# Side-chain swaps in a minibinder against an Arsenophonus WGR domain-containing protein

The target was a WGR domain-containing protein from Arsenophonus, possibly a single domain of it: MLMLIWRWGNDSRWYEAELCYDLFGDLLLIQRWGGLGNRLNGQNTKIVSDLLTGVARLHGIDRQRRKRKNPYHRVE

The starting minibinder had 91 residues: DEPTVTVDGDKITVTVTLDDGTTATMTLERISDNVFEAYIDADDAETLWHIADLYIKAAEKELGDDVEIHIREVPRDGRPGLVITARDLSQ

In silico complex, binder last:
């Protein structure tokens, strides 16, 4: 099972993005986010066409997380 | 014409067929009791991730859910590269 997962955090929030193959062979990009110390969270799942596209999206997410007013840093 | 996966005690060998009909081979070397690892690189990221995808699909098909595959980007000498780690979860 593919375990390509990137995690980001700052002092108040967390963000995760994962690429994995499902049971049907589709490549999924799963994004999850939430706050530290509360139960508010969200998730979004999309099918991506290939691993290159999925990895490009991970790099895009990294850029967006680093540009926030309270910047995330990658923790994995 | 079909991808092959061969396990020999200390190695996992994955052979895939490329679009032009030639073959490519990745050999993961045992680095601990249940972990095997390989490094692959290419001239550009598109080529690298395309061949990585072929290798991973072959390994998932032949080794099933008892193997956990991790990938890290590790560029060397200005070339894109990946460390691919396979952990045997079966015990």
């Amino acid at each position: 099972m593919l375990m390509l997962i990137w995690r980001w955090g700052n002092d108040s929030r967390w963000y995760e993005a994962e690429l994995c193959y499902d049971l049907f062979g589709d490549l999924l990009l799963i994004q999850r986010w939430g706050g530290l110390g509360n139960r508010l969270n969200g998730q979004n799942t999309k099918i991506v066409s290939d691993l290159l596209t999925g990895v490009a999206r991970l790099h895009g997410i990294d850029r967006q997380r680093r540009k926030r007013k309270n910047p995330y840093h990658r923790v994995e | 014409d079909e991808p092959t996966v061969t396990v020999d005690g200390d190695k996992i060998t994955v052979t895939v067929t490329l679009d032009d009909g030639t073959t490519a081979t990745m050999t993961l070397e045992r680095i601990s009791d249940n972990v095997f690892e390989a490094y692959i690189d290419a001239d550009d990221a598109e080529t690298l991730w395309h061949i990585a995808d072929l290798y991973i699909k072959a390994a998932e098909k032949e080794l099933g859910d008892d193997v956990e595959i991790h990938i890290r980007e590790v560029p060397r000498d200005g070339r894109p590269g990946l460390v691919i780690t396979a952990r045997d979860l079966s015990q």

The site combined the target's N-terminal segment (M1, L2, M3), several strand residues (L4, W6, Y21, L27), the loop residue D50 and a helical surface (L51, L52, V55, A56, H59). It was mostly hydrophobic, with a few polar groups. Every structure, gain, loss and tie described here was estimated by computation, and none was measured. All swaps were made in the binder, and each step was compared with the template, meaning the best design up to that point.

## Step 1: E68->H and I69->K

Swapping these neighbours in strand 5 left the ranking about the same. The pair removed an acid and replaced a hydrophobic side chain with a positive one. Neither the start nor the variant could be placed reliably on the target, so no contacts explained the tie, and the start remained the template.

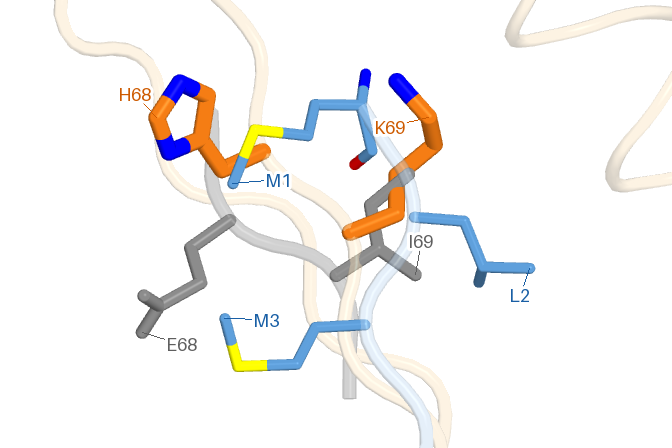
Binder swaps E68->H and I69->K, with old side chains in gray, new ones in orange and target M1, L2 and M3 in blue. Only one of the repeated predictions is pictured each time, with dashes for its possible hydrogen bonds; the discussion ignores those that don't recur across predictions.

## Step 2: E68->K

Computed binding held level with E68->K alone. Reversing this charge did not settle the binder into a dependable position, and the swap was not kept.

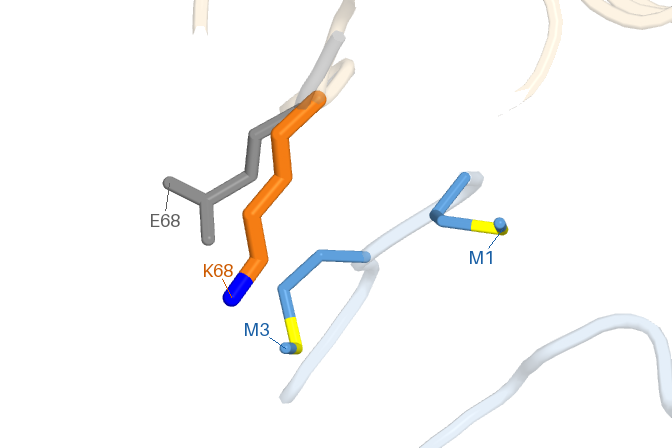
E68->K with target M1 and M3.

## Step 3: E73->N

E73->N, further along strand 5, ranked worse and was dropped. Asparagine is shorter than glutamate and uncharged, but with both complexes uncertain, the loss could not be traced to a contact.

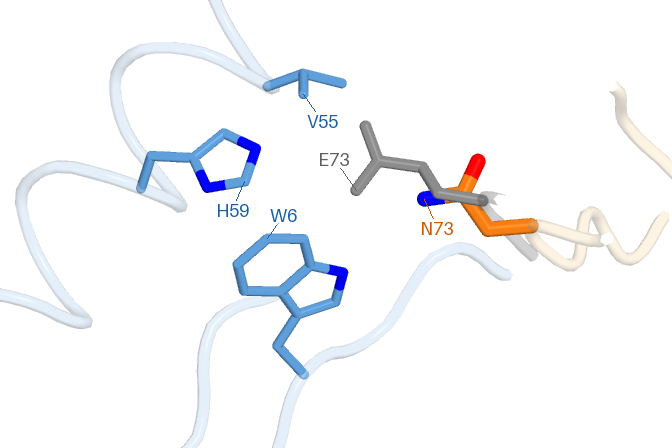
E73->N with target W6, V55 and H59.

## Step 4: D53->K and H70->W

Combining D53->K in helix 1 with H70->W in strand 5 was computed to be unfavorable. The charge reversal, the larger ring or both could have been responsible. There was still no trustworthy binding mode to inspect, and the template stayed.

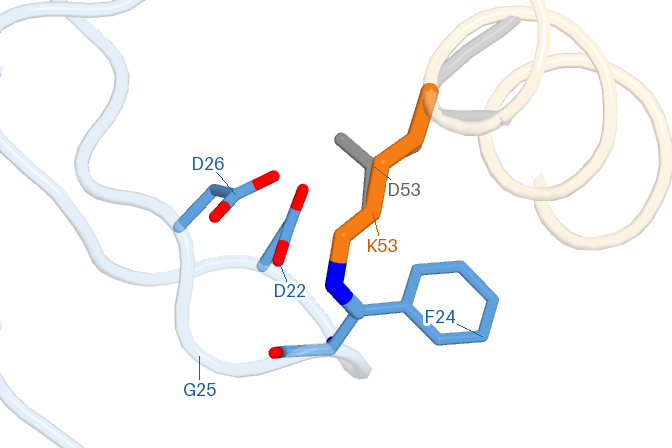
D53->K, with the old binder overlaid on the new pose, and target D22, F24, G25 and D26.

## Step 5: W49->V

Computed binding went down with W49->V in helix 1, so tryptophan stayed. Valine offers much less hydrophobic surface to bury, which was a plausible cause, although neither model was certain enough to show it.

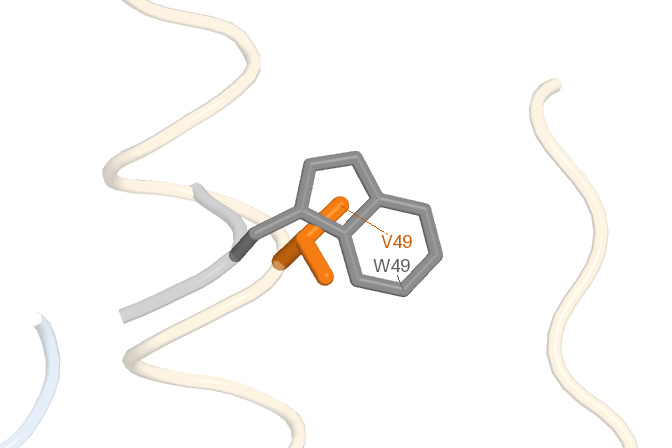
W49->V, with the old binder overlaid on the new pose and no target residue near enough to draw.

## Step 6: E60->M

The modelled interface improved with E60->M in helix 1, and this variant became the template. The binder now took up a well-defined position, with its M60 against target M1 and Y21. A flexible, nonpolar side chain probably suited that methionine and aromatic ring better than a carboxylate, which is costly to remove from water.

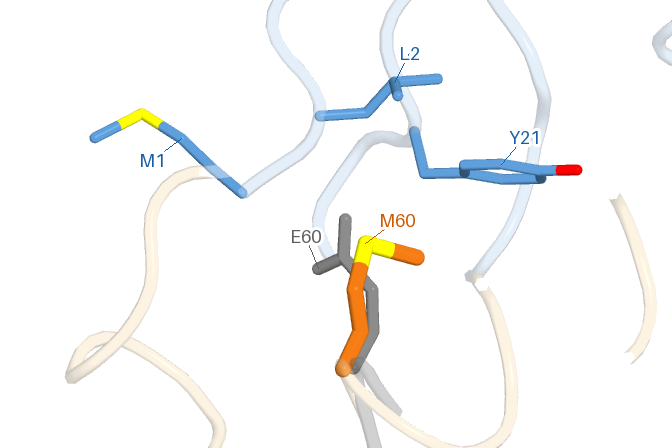
E60->M with target M1, L2 and Y21.

## Step 7: D53->E

D53->E was computed to be favorable and was carried forward. Binder D53 had hydrogen-bonded to target Y21 and rested against target L51. Glutamate kept those interactions, while adding contact with target D50 and a hydrogen bond to the backbone of target L51. The extra methylene apparently let the same acidic group reach the main chain without letting go of the tyrosine.

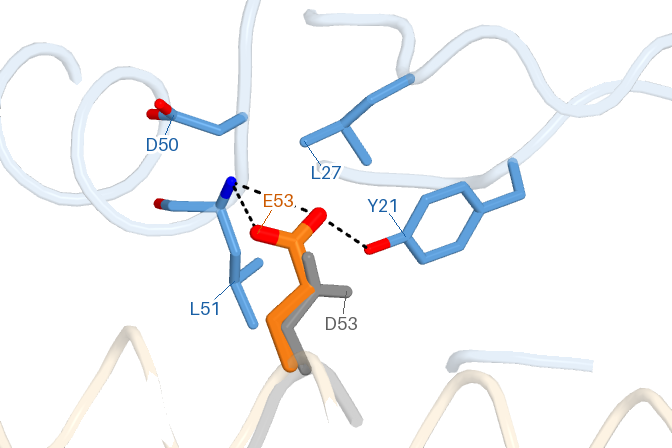
D53->E with target Y21, L27, D50 and L51.

## Step 8: G64->L and E73->Y

With G64->L in a loop and E73->Y in strand 5, the design ranked far worse and was set aside. Binder G64 had only grazed target M1, while binder E73 had hydrogen-bonded to target H59. The variant had no reliable placement. Leucine may have strained a loop that needed glycine's flexibility, or tyrosine may have been a poor substitute for the acid, but this step could not separate the two.

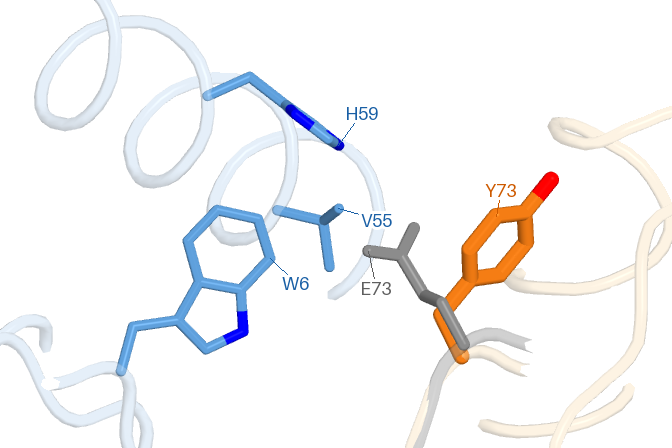
E73->Y with target W6, V55 and H59.

## Step 9: E68->G and I69->V

The modelled interface deteriorated with E68->G and I69->V, and neither was kept. Binder E68 had lain against target M1 and M3, whereas glycine merely brushed M1. Valine preserved position 69's backbone hydrogen bonds to target M1 and M3 but lost the contact with target L2, as did the unchanged binder I71. This suggested that side-chain packing mattered on top of the backbone pairing, though neither swap could be blamed alone.

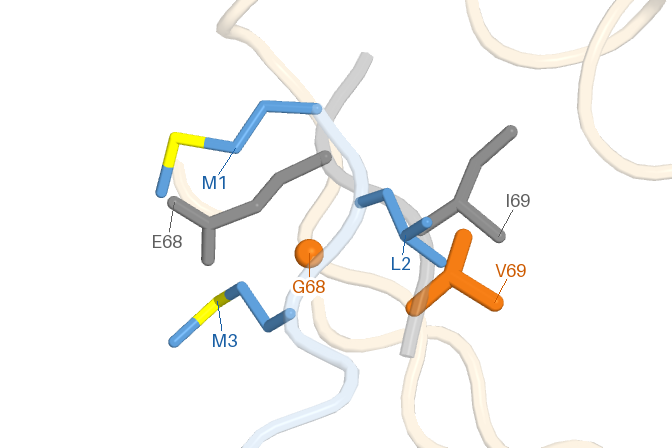
E68->G and I69->V with target M1, L2 and M3.

## Step 10: K57->W and E73->T

Computed binding fell sharply when K57->W in helix 1 was paired with E73->T. In the template, which was retained, binder K57 leaned on target Y21 and binder E73 bonded to target H59. The variant's position was uncertain. Crowding near the tyrosine and loss of the histidine's partner were both possible causes.

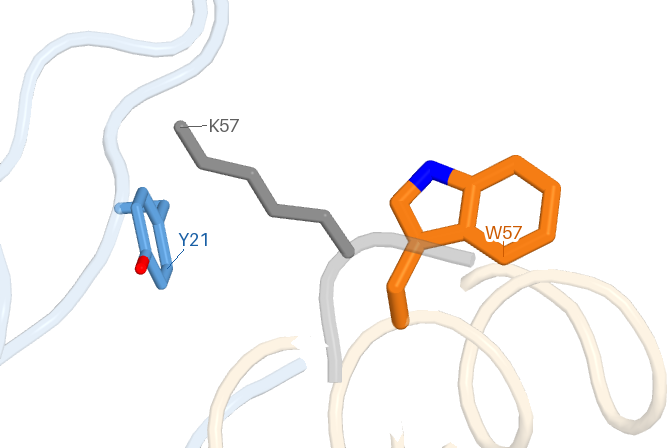
K57->W, with the variant overlaid on the earlier design's pose, and target Y21.

## Step 11: W49->F and E53->N

This pair of helix 1 swaps was computed to be strongly unfavorable and was discarded. Binder W49 had covered target L51, L52 and V55, next to the hydrogen bonds from binder E53 to target Y21 and L51. Afterward, no clear binding mode remained. A smaller ring and a shorter, neutral side chain may each have weakened this patch, in unknown proportions.

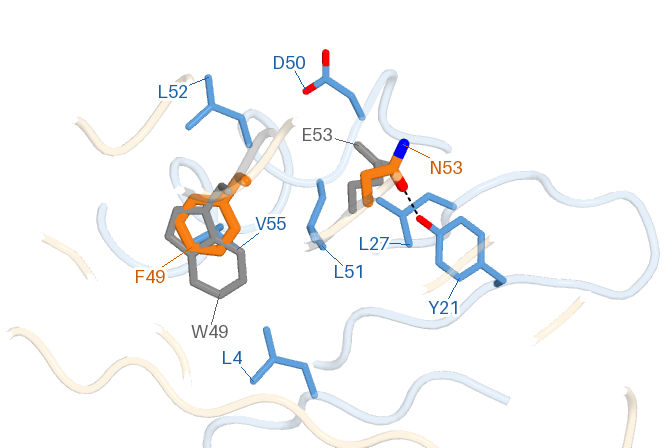
W49->F and E53->N with target L4, Y21, L27, D50, L51, L52 and V55.

## Step 12: W49->R

On its own, W49->R ranked far worse, and the template stood. Tryptophan's contacts with target L51, L52 and V55 gave way to an ill-defined complex. Arginine is large, but its charged tip is a poor match for aliphatic side chains. Taken with the valine and phenylalanine variants, this pointed to a need for both size and hydrophobicity.

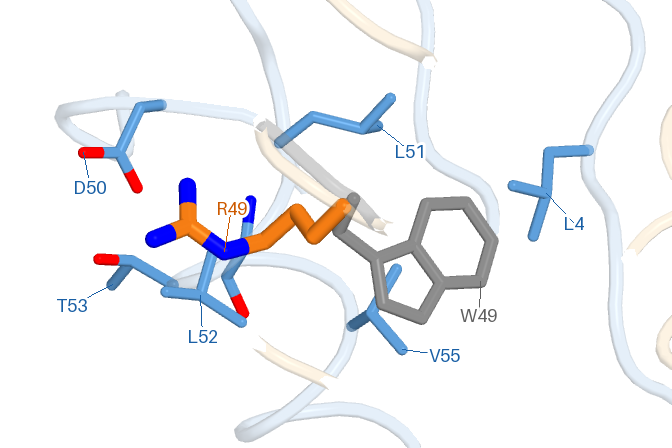
W49->R, with the variant overlaid on the earlier design's pose, and target L4, D50, L51, L52, T53 and V55.

## Step 13: E53->R

The modelled interface deteriorated severely with E53->R, so glutamate stayed. The variant could not be positioned with any certainty. Glutamate can accept hydrogen bonds from the target's Y21 hydroxyl and L51 backbone, whereas arginine's side chain is a donor. A preference for an acid with enough reach would also fit the aspartate, lysine and asparagine variants, although the last two carried other swaps.

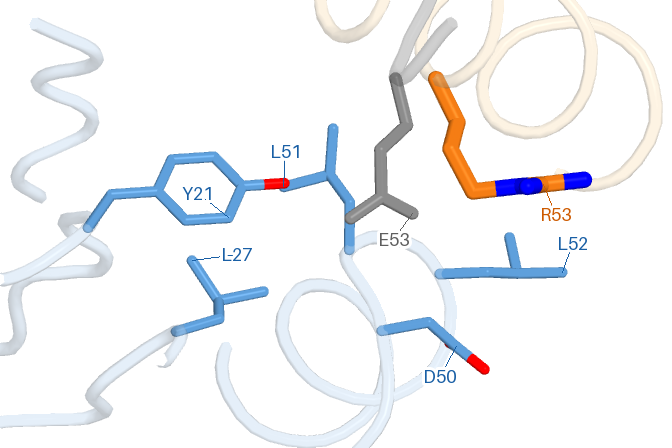
E53->R with target Y21, L27, D50, L51 and L52.

## Step 14: E73->T

E73->T alone sent computed binding steeply down and was rejected. The template's hydrogen bond to target H59 disappeared along with any dependable placement. This swap was therefore enough to account for a drop like that in step 10, leaving the effect of K57->W unknown. The asparagine, tyrosine and threonine variants had all lost ground, consistent with target H59 favoring a long, acidic partner.

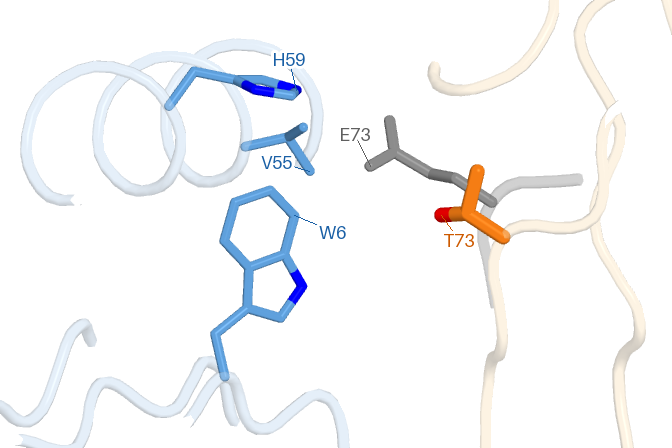
E73->T with target W6, V55 and H59.

## Step 15: A45->V and I69->W

Computed binding went up with A45->V in helix 1 and I69->W in strand 5, and both entered the template. Valine, like alanine, only skimmed target L52. Tryptophan kept isoleucine's backbone hydrogen bonds to target M1 and M3 and its contact with target L2, while binder I56 lost touch with that leucine. The contacts did not clearly explain the gain, and neither swap could take sole credit.

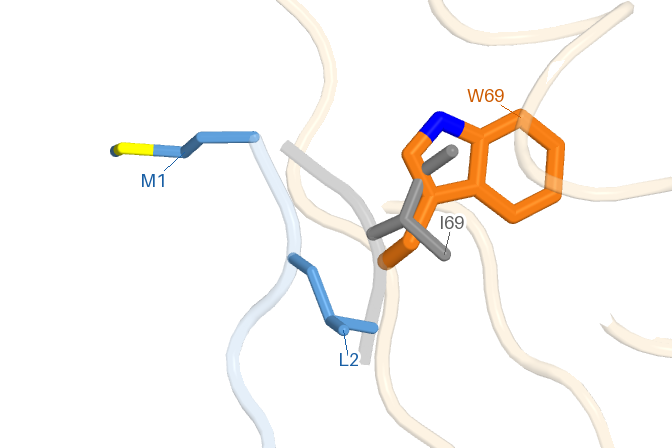
I69->W with target M1 and L2.

## Step 16: M60->L

M60->L was computed to be roughly neutral, so methionine stayed. In this template, binder M60 touched target M1, L2 and Y21. Leucine kept M1 and Y21 but missed L2, while binder G64 gained a backbone hydrogen bond with target M1. These changes may have offset each other, and either nonpolar side chain seemed acceptable.

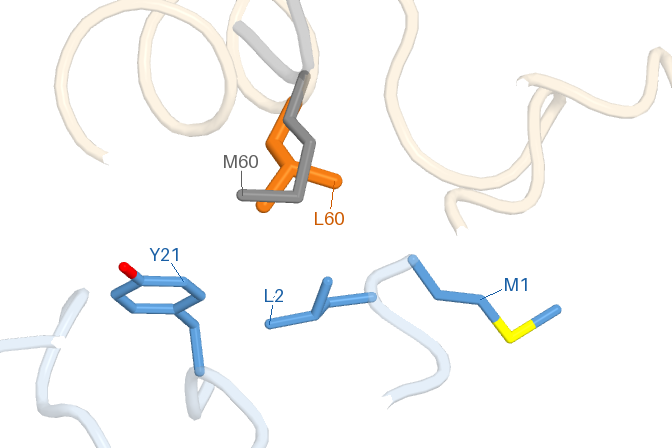
M60->L with target M1, L2 and Y21.

## Step 17: V45->F

The design ranked better with V45->F, which was kept. Valine had made only glancing contact with target L52, whereas phenylalanine lay across target L52, V55, A56 and H59. The ring probably bridged a gap that smaller side chains left open, burying more of the target's helical surface.

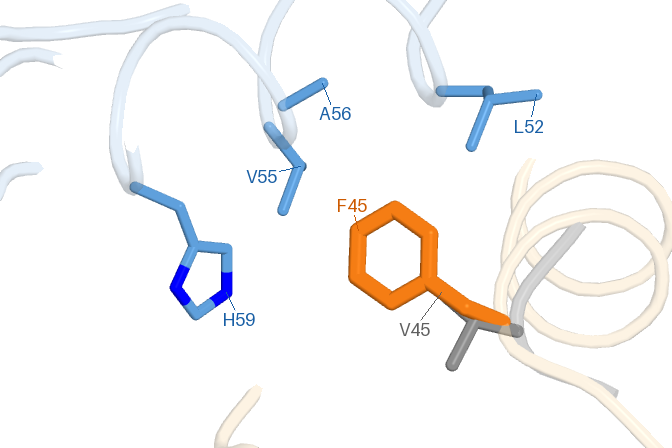
V45->F with target L52, V55, A56 and H59.

## The resulting design and what the target wanted

The best design overall came from step 17: DEPTVTVDGDKITVTVTLDDGTTATMTLERISDNVFEAYIDADDFETLWHIAELYIKAAMKELGDDVEWHIREVPRDGRPGLVITARDLSQ

It differed from the start by A45->F (by way of valine), D53->E, E60->M and I69->W. It ranked far better than the start, and its interface was predicted with confidence.

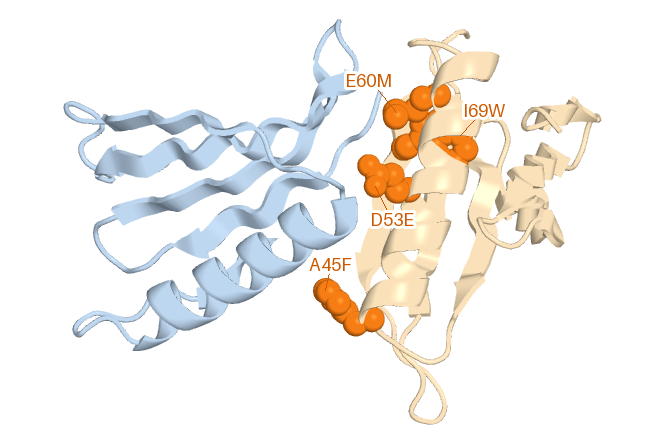
The whole final complex, with the target in pale blue, the binder in pale orange and side chains that differ from the start as orange spheres.

Along binder helix 1, the predictions favored large aromatics facing the target's helical surface: F45 over L52, V55, A56 and H59, and W49 over L51, L52, V55 and nearby L4. They also favored a nonpolar methionine or leucine at binder position 60, beside target M1 and Y21. The preferred polar anchors were glutamates, with binder E53 reaching target Y21 and the L51 backbone, and binder E73 reaching target H59.

Binder strand 5 paired with the target's N-terminal backbone through V67 and W69. Here the predictions favored side chains substantial enough to cover target M1, L2 and M3, as binder residues 68 to 71 did.

The clearest things to avoid, by these predictions, were a small or positively charged residue at binder position 49, arginine at 53, glutamate at 60, loss of the acid at 73, and shrinking 68 and 69 together.